Engineer: The target is a phage protein from Eubacteriales: MNVNQKIENALSDLVAGNIWPLACPLEEKPNTFAVYMIERTTPADYGDDSHSEWIQHLEITWFSRSASGSKRKPVNYLAAEEKIIAALETAGFTVKNSIPGYEGDTGYTTCTITFCIRKEQ

The starting minibinder is: MKLTEEERIKKAVEEAEKVAKELNLPPASRDAVRRMARSAGRSGVKPSKKEIIEKFEEYVDQLDEHPEEIYGKIRDDLRKFIKKLKEENQ

The predicted pose of the binder on its target:
């Protein structure tokens, strides 16, 4: 199972299937959705072994807004943050950081979580 | 003058959005461009333009693992974007 499938399997239920790489492709964006990407792959260990293991570094951004579409009333992200982190950890990811945000133009409350996993070889 | 991580990200996004605007990309494709640029600007080392373009190609390749036709337009737009960056880098 590749890392894209692992992310989607872990989080799909939390966003009602509205999870995609890079961008939501829908013309009308759902009130709640997530997008993810592989940011980079770095070596894990440079000891005596020239075939060190690799770590994939990833990012997901969760988006949510009220059903009314009000741009001035952001949703409380804390419950969603806890669920996303727990799901990622259950799927074998290591969570690194969580940063709240808000898109004033669209009214979405956001949560950007960076995480990593050891690359399967 | 040394830029902070936030300033590098903002500059990377602004430069990428300028190209996407010149190409008149639709909103979803612009969102993808912005996200790729934000990730590239988060690097602690200032990568060359060639390294940035290679990173963008990797991000677009992630879309090839999604067989749904809805991604066909975004993928095509991002390839136009990458082609424009390569032309400007020559």

Analyst: All structures here are computed rather than measured, as is every verdict on whether a swap strengthens, weakens or maintains binding.

Engineer: Is binding lost with D31V+D76P?

Analyst: Yes, predicted binding declines sharply, and no reliable bound arrangement emerges. Binder D31, in helix 2, forms a salt bridge with target K29 that valine cannot make. Binder D76 has no steady target contact, but proline there could disrupt helix 4. Either swap might be responsible.

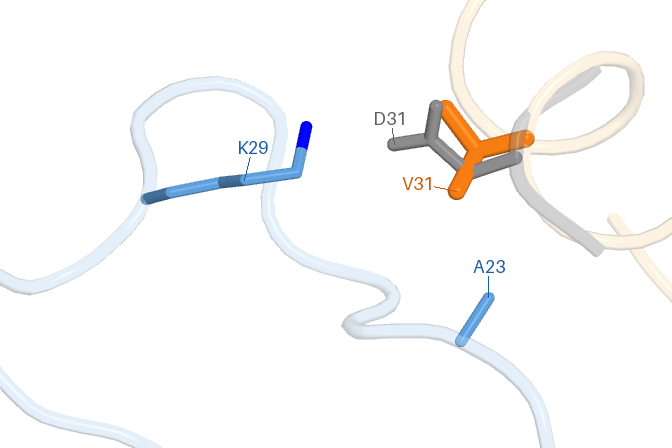
D31V near target A23 and K29, with the old side chain gray, the new one orange and target residues blue. In every panel, a dashed line is a polar contact in that particular model; the text follows the consensus of the predictions, so the two can differ.

Engineer: True or false: L63P would cost the binder some binding.

Analyst: True, the prediction is weaker binding. Binder L63, in helix 3, rests against target P21 and L22, while proline makes no steady contact. Binder Y59 also loses its hydrogen bond to the backbone of target E39. Proline probably both removes hydrophobic contact and distorts the helix.

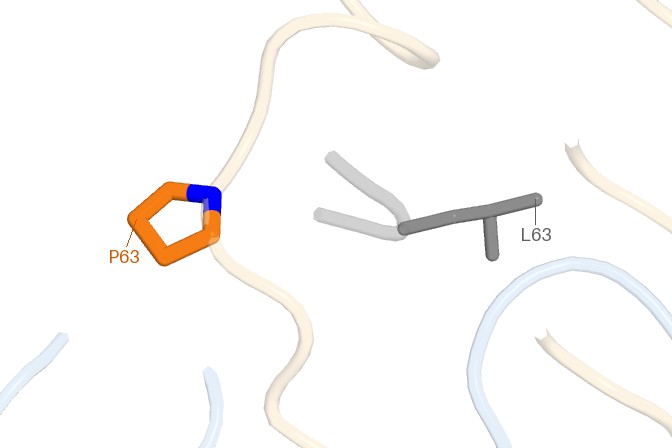
L63P, with the old binder superimposed on the new pose and no target residue close enough to draw.

Engineer: Is the A28Y+E65H candidate a stronger binder?

Analyst: No, it's predicted to be weaker. At binder position 28, tyrosine only grazes target A23 and C24, as alanine does. Binder E65 hydrogen-bonds to target N2 and N4, whereas histidine finds no steady partner, though neighboring H66 picks up target N4. The lost bonds may matter, but the swaps' effects can't be separated.

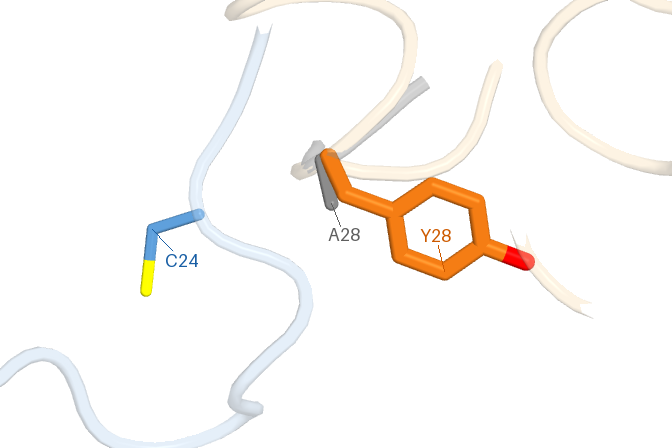
A28Y beside target C24.

Engineer: Before I put Q62R+Y71H on the order sheet, does it hurt binding?

Analyst: No, it's essentially neutral in the prediction. Arginine at binder position 62 lies against target I38, as glutamine does. In helix 4, binder Y71 covers target W20, P21 and P25; the smaller histidine keeps W20 and P25, which may be enough. The starting design remains the parent.

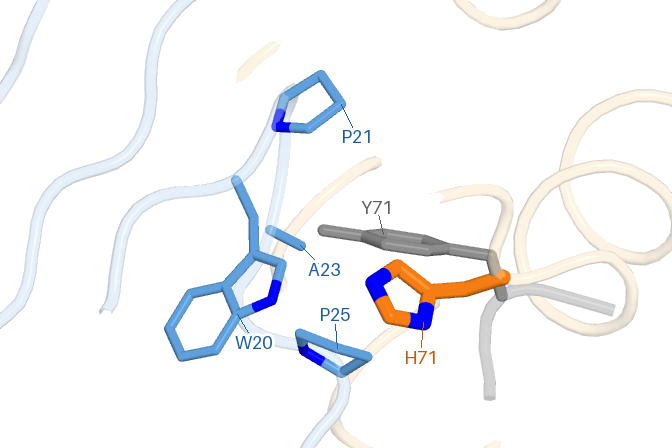
Y71H with target W20, P21, A23 and P25.

Engineer: Is binding lost with E65D?

Analyst: No, it's predicted to be preserved. The shorter aspartate only brushes target N2 and N4, where glutamate makes hydrogen bonds. Those bonds therefore look dispensable, which weakens the case for blaming their loss in A28Y+E65H.

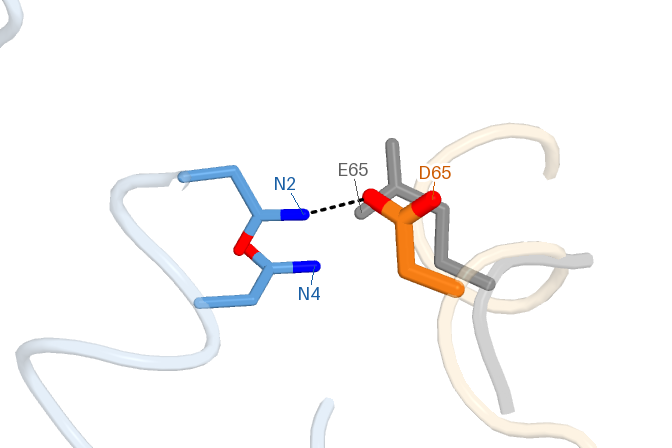
E65D with target N2 and N4.

Engineer: True or false: P27F would weaken binding.

Analyst: True, modelled binding falls. Binder P27, in helix 2, has no steady contact, and phenylalanine reaches target K29. But binder R35 and Y59 stop nestling against target L22, and binder D31 comes near the similarly negative target E103. The added contact seems to shift the helix unfavorably.

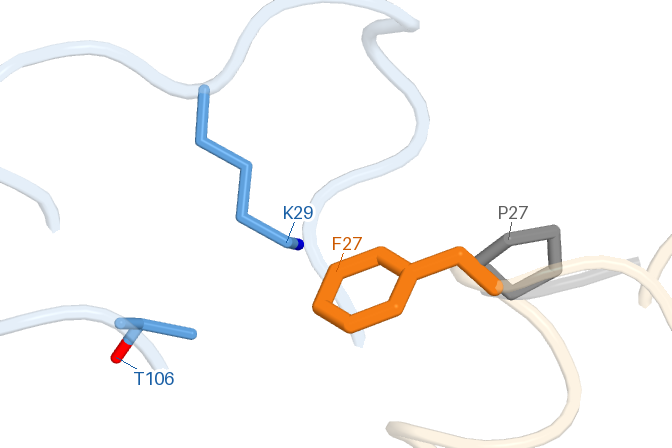
P27F with target K29 and T106.

Engineer: Does A32L make a stronger binder?

Analyst: No, a weaker one, by the prediction. Binder A32 just skims target L22 and A23, and leucine presses against both. Again, binder R35 and Y59 lose their packing on target L22, and binder D31 approaches target E103. I infer that extra bulk here displaces its neighbors.

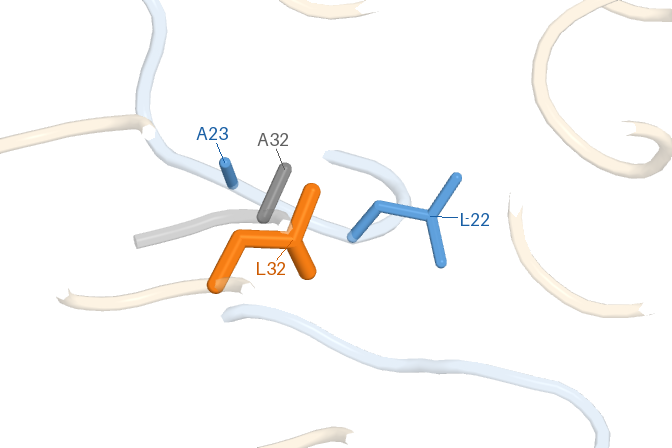
A32L with target L22 and A23.

Engineer: If I order L63F, does binding suffer?

Analyst: No, the expected effect is neutral. Phenylalanine sits on target P21 and L22 just as leucine does, although binder Y59 slips off target L22. Taken with L63P, this suggests the position needs a helix-compatible hydrophobic residue, with some latitude in size. The parent keeps leucine.

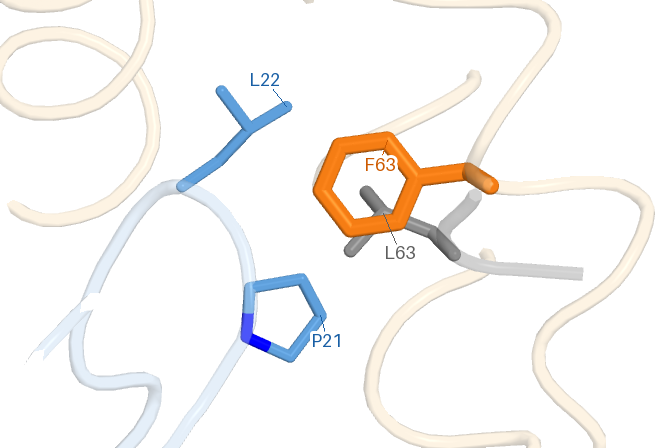
L63F with target P21 and L22.

Engineer: Is binding lost with Y59A+Y71F?

Analyst: No, it's predicted to increase, and this becomes the parent. Binder Y59, in helix 3, lies on target L22 and M37 and hydrogen-bonds to the backbone of target E39; alanine makes only glancing contact. Binder F71 still covers target W20, P21 and P25, so the hydroxyl appears unnecessary. Meanwhile binder E58 gains packing on target I38 and a hydrogen bond to T41. Removing bulk may let helix 3 settle differently, but neither swap can be credited alone.

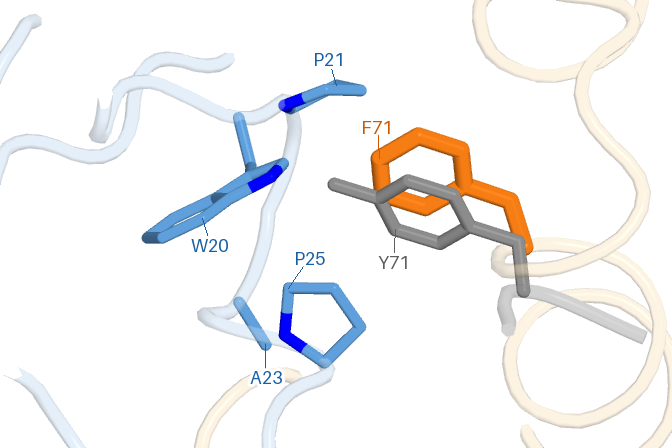
Y71F with target W20, P21, A23 and P25.

Engineer: True or false: D31V+A32Y would cost some binding.

Analyst: True, the predicted loss is large, with no dependable placement on the target. Valine removes the binder's salt bridge to target K29, and tyrosine may crowd target L22, which binder A32 now fits against. Both candidates carrying D31V fare badly, but each includes another plausible culprit.

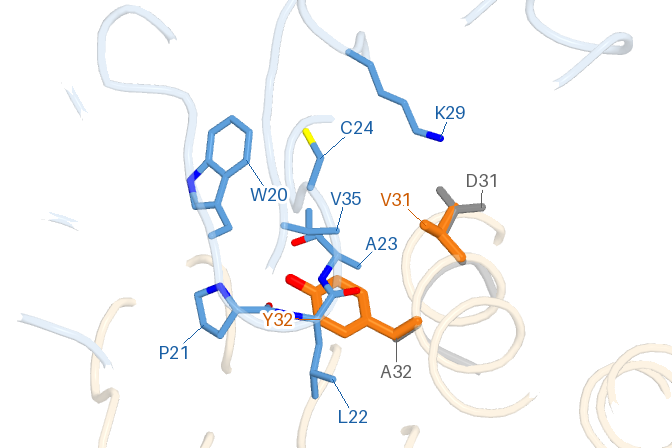
D31V+A32Y superimposed on the earlier design's pose, with target W20, P21, L22, A23, C24, K29 and V35.

Engineer: Is the M36F candidate a stronger binder?

Analyst: No, it's computed to be far weaker. In the parent, binder M36 in helix 2 leans on target M37. Phenylalanine touches target L22 as well, while binder A32 loses target L22 and binder E58 loses target I38. A rigid ring may fit poorly where flexible methionine adapts, though the contacts don't explain so large a drop.

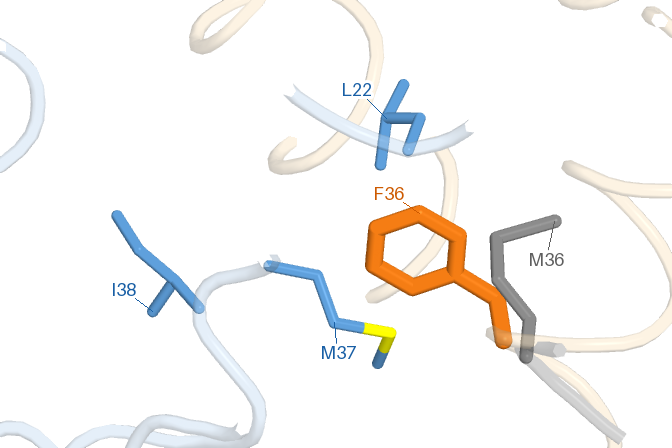
M36F with target L22, M37 and I38.

Engineer: Before I order R35T, tell me: does it hurt?

Analyst: No, it's predicted to help, and it joins the parent. Binder R35 hydrogen-bonds to the backbone of target L22 and lies along target L22, V35 and F63. Threonine keeps that bond and packs against target L22 and M37. Elsewhere in helix 2, binder R38 gains a salt bridge to target E103, and binder R42 reaches target T112. A compact, uncharged residue probably suits this hydrophobic patch and lets the helix seat better.

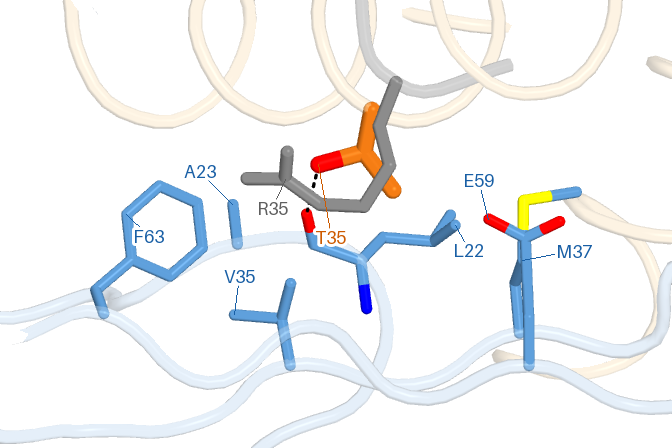
R35T with target L22, A23, V35, M37, E59 and F63.

Engineer: Is binding lost with H66E?

Analyst: No, computed binding improves, so this is carried forward too. Binder H66, in the loop after helix 3, hydrogen-bonds to target E8 and touches P21. Glutamate keeps the P21 contact and bonds to target N4 instead, while binder E65 regains a bond to target N2. These asparagine amides are good partners for carboxylates, and may outweigh the new repulsion from target E8.

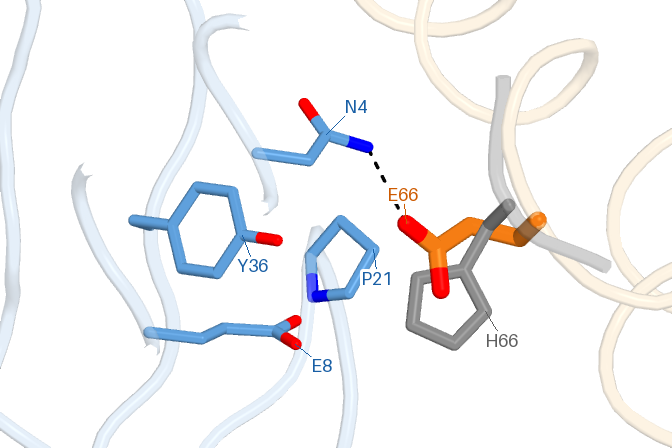
H66E with target N4, E8, P21 and Y36.

Engineer: True or false: E65D would cost this parent some binding.

Analyst: False; predicted binding is retained. Aspartate trades the hydrogen bond to target N2 for simple contact with it. Either acid seems acceptable, and the parent keeps E65.

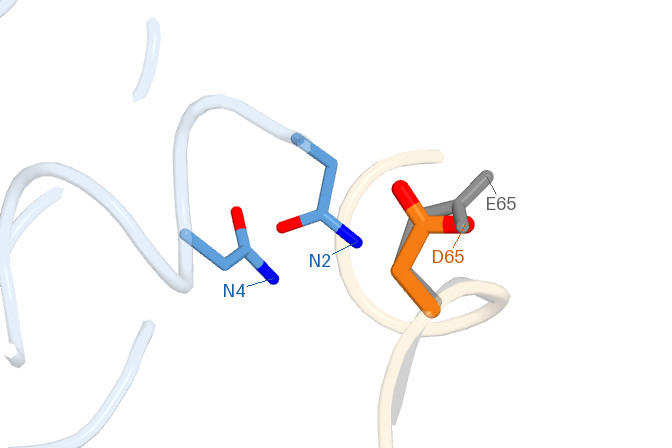
E65D alongside target N2 and N4.

Engineer: Is the I74K candidate a stronger binder?

Analyst: No, it's predicted to be much weaker. Binder I74, in helix 4, rests on target P25. With lysine, the binder docks differently, and the new side chain forms a salt bridge with target E8, bonds to the backbone of target I19 and touches W20. A charge probably suits the nonpolar P25 surface poorly, and the new partners don't appear to compensate.

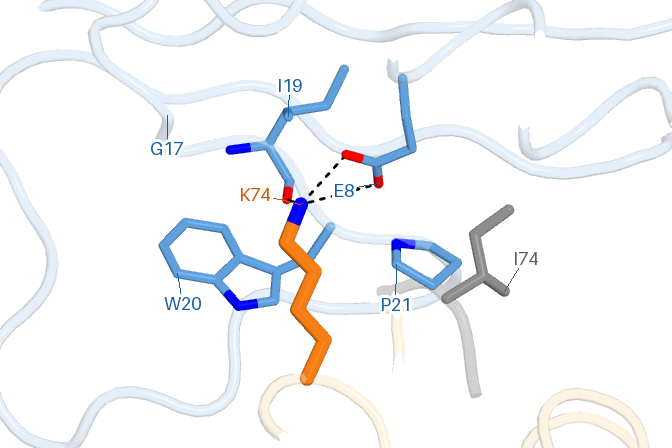
I74K, with the old binder superimposed on the new pose, near target E8, G17, I19, W20 and P21.

Engineer: Would ordering S39R+E58Y mean giving up binding?

Analyst: Yes, predicted binding suffers heavily. Binder S39 touches target M37 and hydrogen-bonds to target E59. Arginine loses that bond but adds a salt bridge and a backbone hydrogen bond with target E39. Binder E58 contacts target I38 and R40 and bonds to T41; tyrosine keeps only I38. Binder K55 also loses its bond to target E39, and binder Q62 its bonds to target N4. The larger side chains may disrupt this polar network, though their shares are unknown.

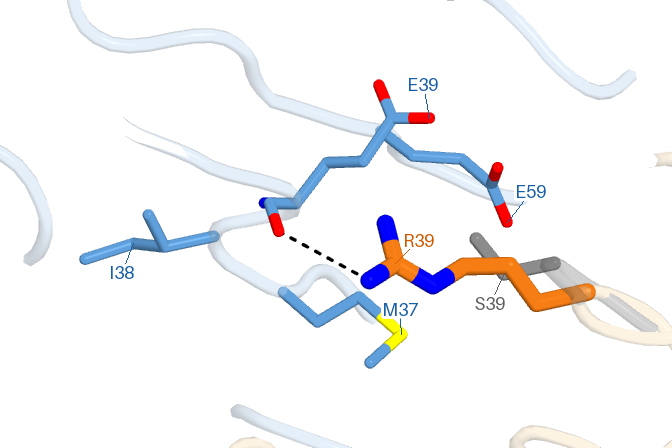
S39R with target M37, I38, E39 and E59.

Engineer: Which design comes out best overall?

Analyst: The one carrying R35T+Y59A+H66E+Y71F, with a confidently modelled interface and far better predicted binding than the start: MKLTEEERIKKAVEEAEKVAKELNLPPASRDAVRTMARSAGRSGVKPSKKEIIEKFEEAVDQLDEEPEEIFGKIRDDLRKFIKKLKEENQ

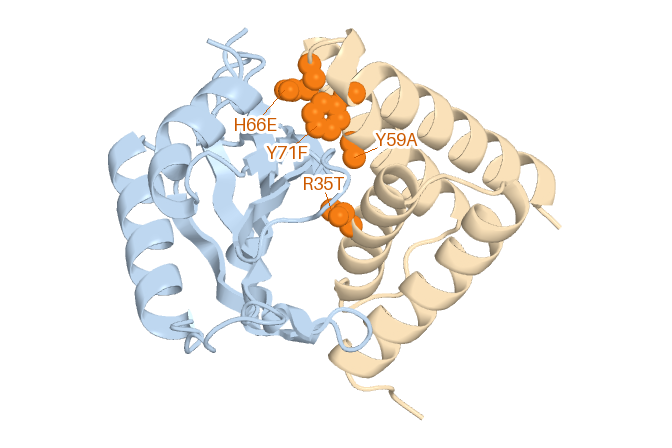
The final complex, with the target pale blue, the binder pale orange and side chains that differ from the start as orange spheres.

Engineer: So what does this target want from a binder?

Analyst: The predictions favor hydrophobic cover for target W20, P21, L22 and P25, supplied by binder L63, I70, F71 and I74, with phenylalanine also tolerated at 63. Around target L22 and M37, they favor compact binder residues, A32 and T35, beside a flexible M36. A59 and S39 fit that pattern, though those positions change only in paired swaps.

Polar contacts surround this patch in the best model. Binder D31 pairs with target K29, and binder R34, R38 and R42 meet the acidic target residues E103, D105 and E59. Binder K55 and E58 hydrogen-bond to the target's E39 backbone and T41, while binder Q62 and E66 bond to target N4. Either acid serves at binder position 65.

The predictions disfavor proline at binder position 63, lysine at 74, and bulkier side chains at 27, 32 and 36. Those larger helix 2 residues each add a contact, yet are predicted to bind less well as neighboring contacts slip.